# Tuning a minibinder against a putative Lewinellaceae transcriptional regulator

The starting design is a 94-residue minibinder that sets a strand and a helix against its target, a putative transcriptional regulator from Lewinellaceae. All structures and binding outcomes here are computed, and none has been measured.

Target: MKEALLISVKPQYVDRILDGTKTIELRKVKPRQADVQLVIIYCTYPNKEVACICKIEEILEMNPTDLWNNYNDWLGIEKASFFDYYQKSTKAVGIKIKDVVALPHELSLDEVRRRLPGFSPPQTYQYVSYKTLHACFADYSTHFIKNAPNTAPSSSRR

Starting design: MSEKLREFLEKKGFRIKIELIPDDFTEEEKKELEEDFEELLEELAEEFEAKENNPNAPAPTLFDLIIELRRIIDRLEERFGKKIKARIKIWRKN

The binder's second strand pairs with target residues D99 to A102 through backbone hydrogen bonds. Its third helix rests F63 among target L38, Y130, L133, H134 and F137, and I66 on target I53 and V101. Binder D74, E77, K83 and R92 form salt bridges with target K55, K98, E57 and E106, respectively.

Each mutant is made from and compared with the working design, meaning the best one so far.

## The paired strand and the first helix

K89→I replaces a strand lysine that lies against target A102. Predicted affinity falls sharply, and the mutant cannot be placed reliably on the target. Isoleucine usually suits a strand, so the loss of charge or flexibility may be what matters.

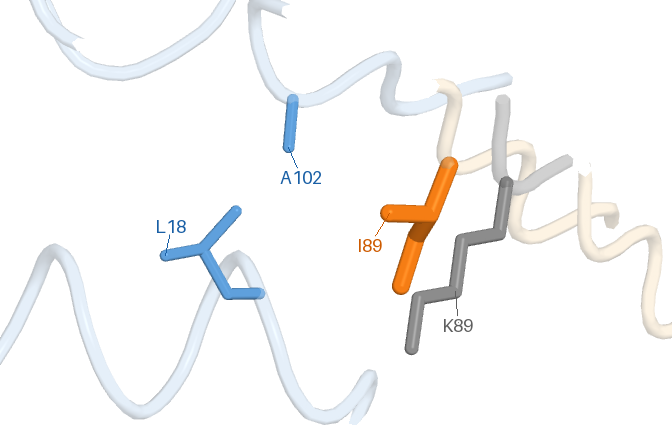
K89→I near target L18 and A102, with the old side chain gray, the new one orange and target residues blue. These views use one predicted model apiece and draw its polar contacts as dashes; the description keeps to bonds found in a majority of the models.

F8→Y adds a hydroxyl to a first-helix residue with no consistent target contact. The predicted effect is strongly negative, and no dependable binding arrangement emerges. The contacts do not explain this, though the hydroxyl might disturb the binder's own packing.

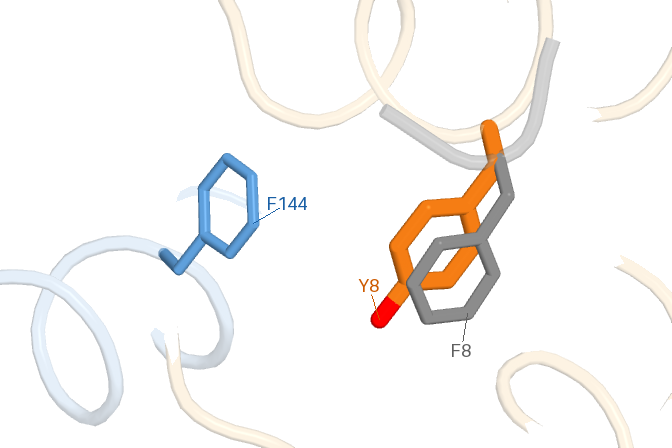
F8→Y, shown with target F144.

Binder A86 sits against target D99 and makes backbone hydrogen bonds with D99 and V100. A86→K is expected to reduce affinity greatly, and leaves the binder's placement uncertain. Although a lysine beside an aspartate looks attractive, there is probably too little room for it where the strands pair.

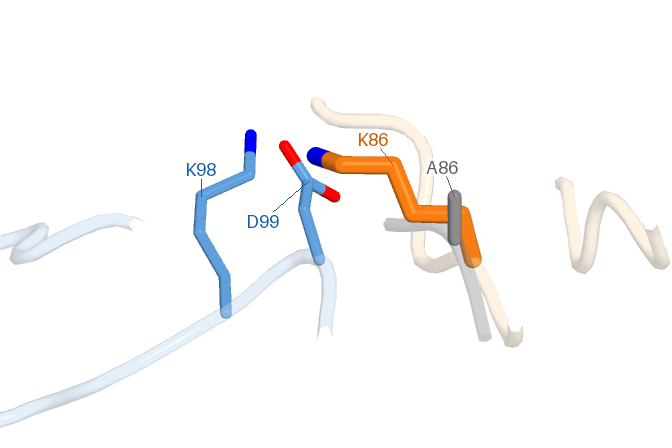
A86→K laid onto the working design's pose, beside target K98 and D99.

K85→R changes the adjacent lysine, which only grazes target K98 and D99. Predicted affinity rises, and R85 joins the working design. The arginine forms a salt bridge with target E57 and a hydrogen bond to the backbone of target I97, probably helped by its longer reach and broad guanidinium group. Elsewhere, binder F14 and R92 gain contact with target F144, and binder T61 with target A138.

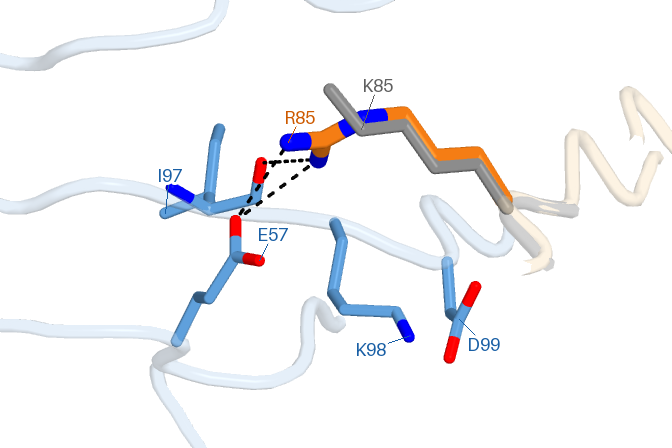
K85→R among target E57, I97, K98 and D99.

## The helices and the hydrophobic patch

I66→V trims a carbon from the third-helix residue resting on target I53 and V101. The predicted effect is positive, so V66 is carried forward. Valine keeps both contacts, and binder L62 now reaches target P104. The smaller side chain may let the helix settle more comfortably while keeping this spot nonpolar.

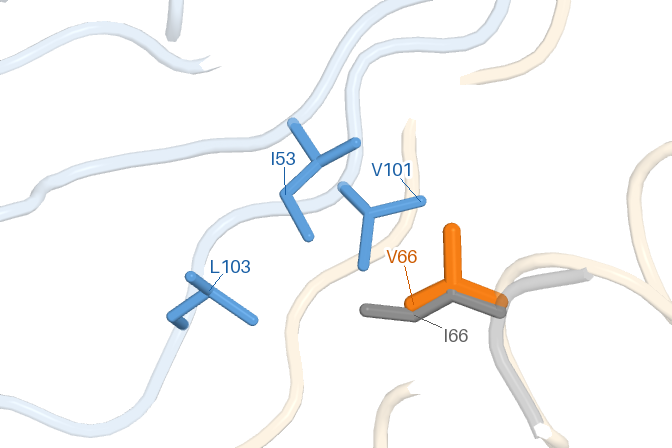
I66→V with target I53, V101 and L103.

In the working design, binder K12 only brushes target S141 and F144. With K12→L, predicted affinity falls, and the lysine stays. Leucine makes glancing contact with target S141, T142 and I145, so it likely gives up a polar side chain without finding much to bury itself against.

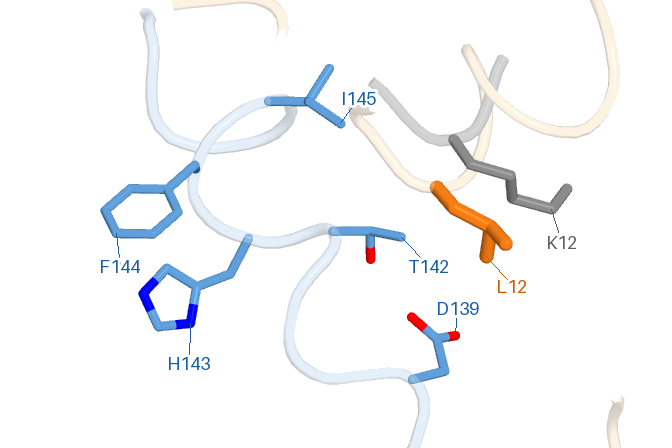
K12→L near target D139, T142, H143, F144 and I145.

E52→Q removes a charge from the second helix, at a position with no regular target partner. Predicted affinity is essentially unchanged, and E52 is retained. Glutamine finds no partner either, which suggests this charge matters little. Binder R70 loses its contact with target L38 at no evident cost.

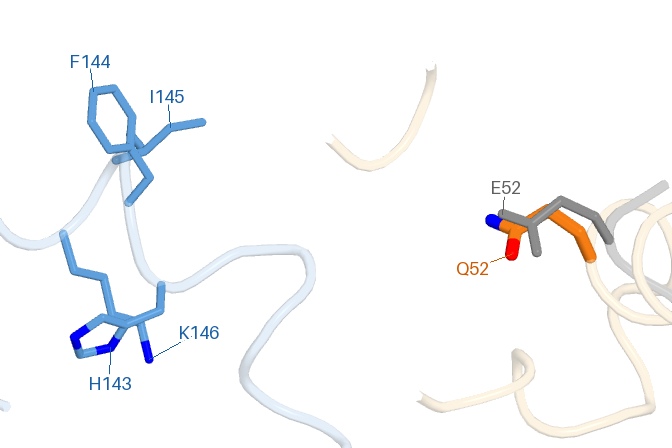
E52→Q, shown with target H143, F144, I145 and K146.

V66→Q puts an amide where the binder's valine meets target I53 and V101. This is expected to reduce affinity severely, and the mutant has no well-defined position on the target. Since isoleucine and valine both dock here, with valine preferred, the site probably needs something compact and nonpolar. Glutamine is longer and would have few hydrogen-bond partners.

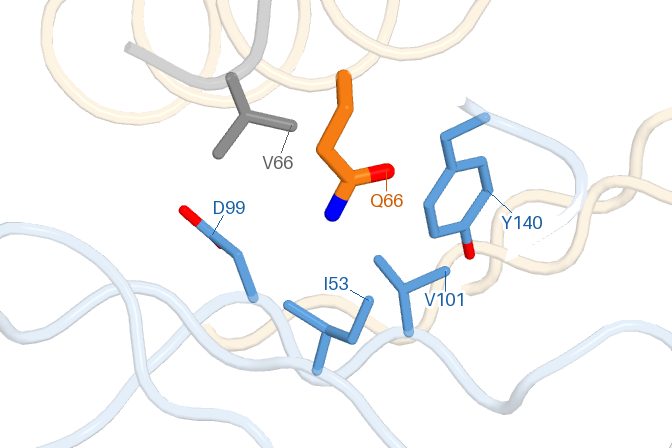
V66→Q among target I53, D99, V101 and Y140.

F63→Y alters the binder ring nestled among target L38, I53, Y130, L133, H134 and F137. Predicted affinity falls steeply, with no trustworthy complex to inspect. A likely reason is that this largely hydrophobic pocket has neither space nor a suitable partner for the added hydroxyl.

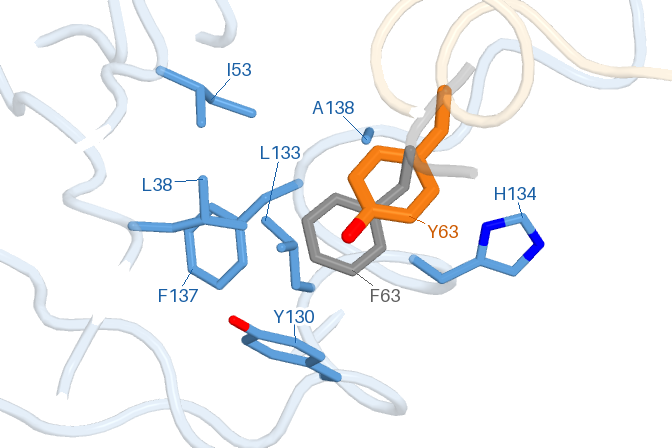
F63→Y surrounded by target L38, I53, Y130, L133, H134, F137 and A138.

K11→I swaps out a first-helix lysine that makes no lasting target contact. The predicted effect is heavily negative, and the docking becomes uncertain. No lost contact accounts for it. A hydrophobic, beta-branched residue may simply suit this part of the helix poorly.

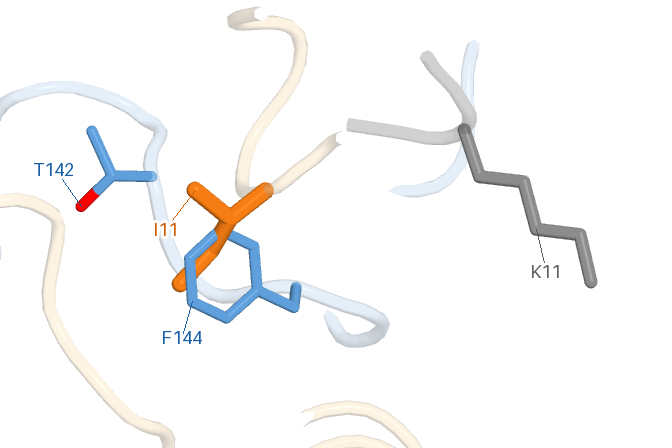
K11→I overlaid on the working design's pose, with target T142 and F144.

## Around the target's strands

R85→K restores the original lysine in place of the binder arginine that bridges to target E57. Predicted affinity falls, so R85 remains. Lysine loses the bridge and only skims target D99, while binder R87 and R92 lose their packing against target D19 and E106, respectively. The reversal supports the idea that arginine's shape matters here, since both residues carry the same charge.

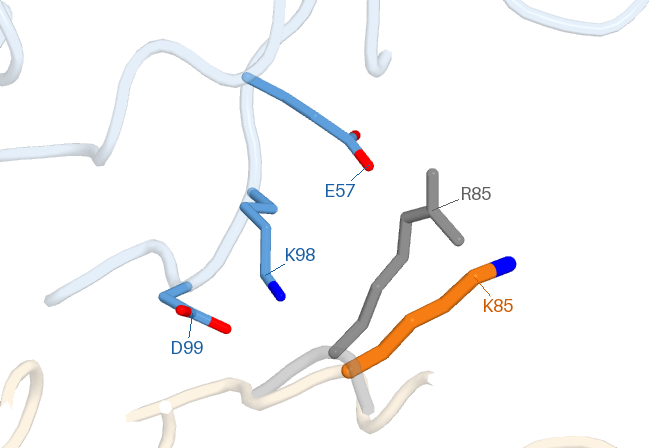
R85→K beside target E57, K98 and D99.

R70→F replaces a third-helix arginine that lies against target L38 and K55, with its positive charge close to that of K55. The mutation is expected to enhance affinity greatly, and F70 enters the working design. The ring keeps those contacts and adds target I53, C54, D99 and V101, while binder R85 comes to rest on target K98.

Phenylalanine probably helps both by removing a charge repulsion and by extending the hydrophobic face formed by binder F63 and V66. This one substitution cannot separate the two effects.

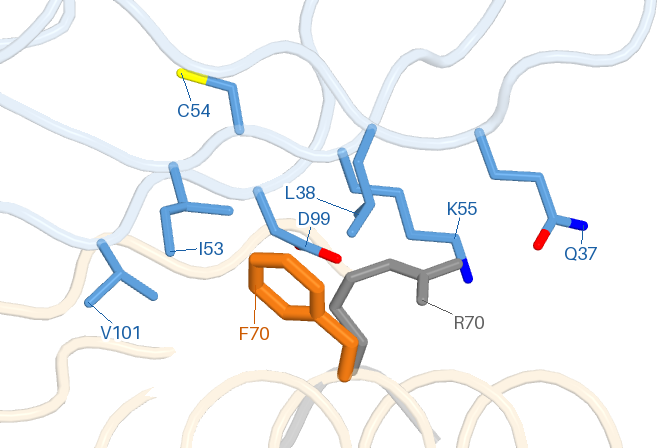
R70→F among target Q37, L38, I53, C54, K55, D99 and V101.

## The rim and the strand pairing

K11→E reverses the charge of a binder lysine that now lightly touches target F144. The predicted effect is neutral, and K11 is kept. Glutamate has no persistent target contact. With either charge tolerated and isoleucine disfavored, the position seems to call for a polar, helix-friendly residue.

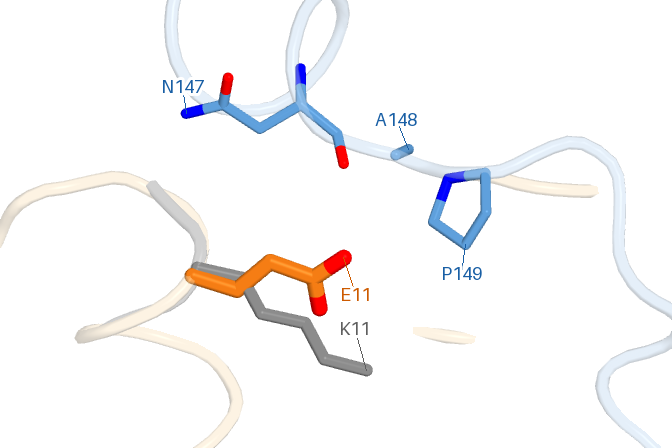
K11→E with the earlier binder laid onto the new pose, shown with target N147, A148 and P149.

T61→S removes a methyl group from the binder loop residue touching target F137 and A138. Predicted affinity holds about level, so threonine stays. Serine still meets F137 but loses A138, suggesting that the latter contact contributes little.

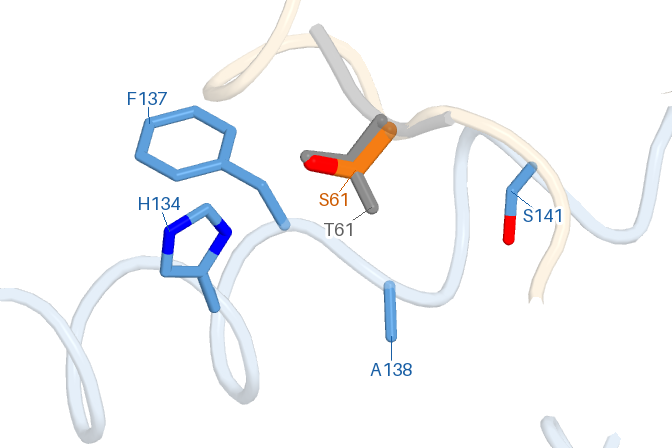
T61→S near target H134, F137, A138 and S141.

I88→F enlarges a strand residue that leans on target V101 and shares backbone hydrogen bonds with target V100 and A102. Little change in affinity is expected, and the mutation is not adopted. Phenylalanine preserves those interactions. Binder I73 gains contact with target D99, but binder A86 loses its packing there and R87 loses its hydrogen bond to the backbone of target D19, so gains and losses may cancel.

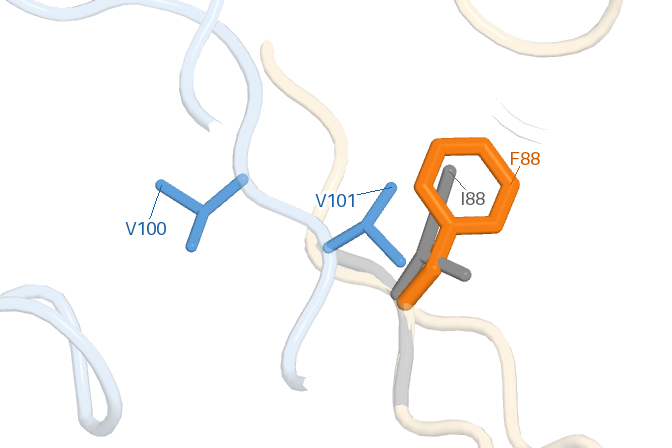
I88→F against target V100 and V101.

## What this target wants

The best design overall carries I66→V, R70→F and K85→R. Its modelled interface is confident, and its predicted affinity is far above that of the starting design.

Final design: MSEKLREFLEKKGFRIKIELIPDDFTEEEKKELEEDFEELLEELAEEFEAKENNPNAPAPTLFDLVIELFRIIDRLEERFGKKIRARIKIWRKN

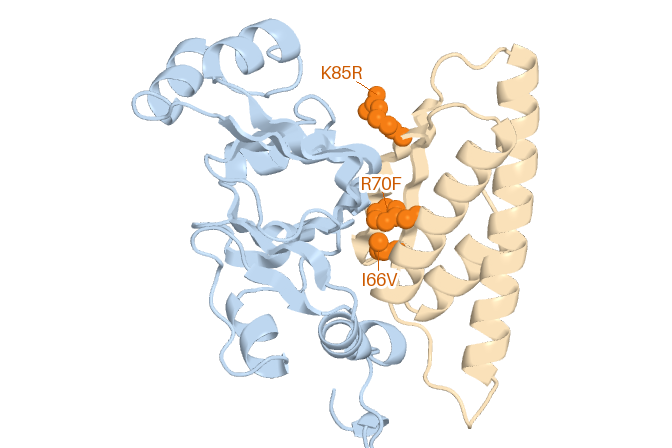
The final complex, with the target pale blue, the binder pale orange and the side chains that differ from the start as orange spheres.

The predictions favor a helix with a closely fitted hydrophobic face. On the binder, that means phenylalanine at 63 for the pocket around target Y130 and F137, a compact valine at 66 over target I53 and V101, and phenylalanine at 70 across target L38, I53, K55 and V101.

They also favor a strand paired with target D99 to A102 through the backbone of binder residues 86, 88 and 90. Alanine suits 86, either isoleucine or phenylalanine suits 88, and lysine is preferred to isoleucine at 89. Arginine is preferred to lysine at 85, although in the final model it lies against target K98 and no longer bridges to E57. Binder D74, E77, K83 and R92 supply the surrounding salt bridges, whose individual value is untested.

The predictions argue against adding polar groups at binder 63 or 66, a long side chain at 86, or a positive charge at 70 beside target K55. They also disfavor hydrophobic replacements at binder 11 and 12 and tyrosine at 8, so a position with little target contact is not necessarily free to change.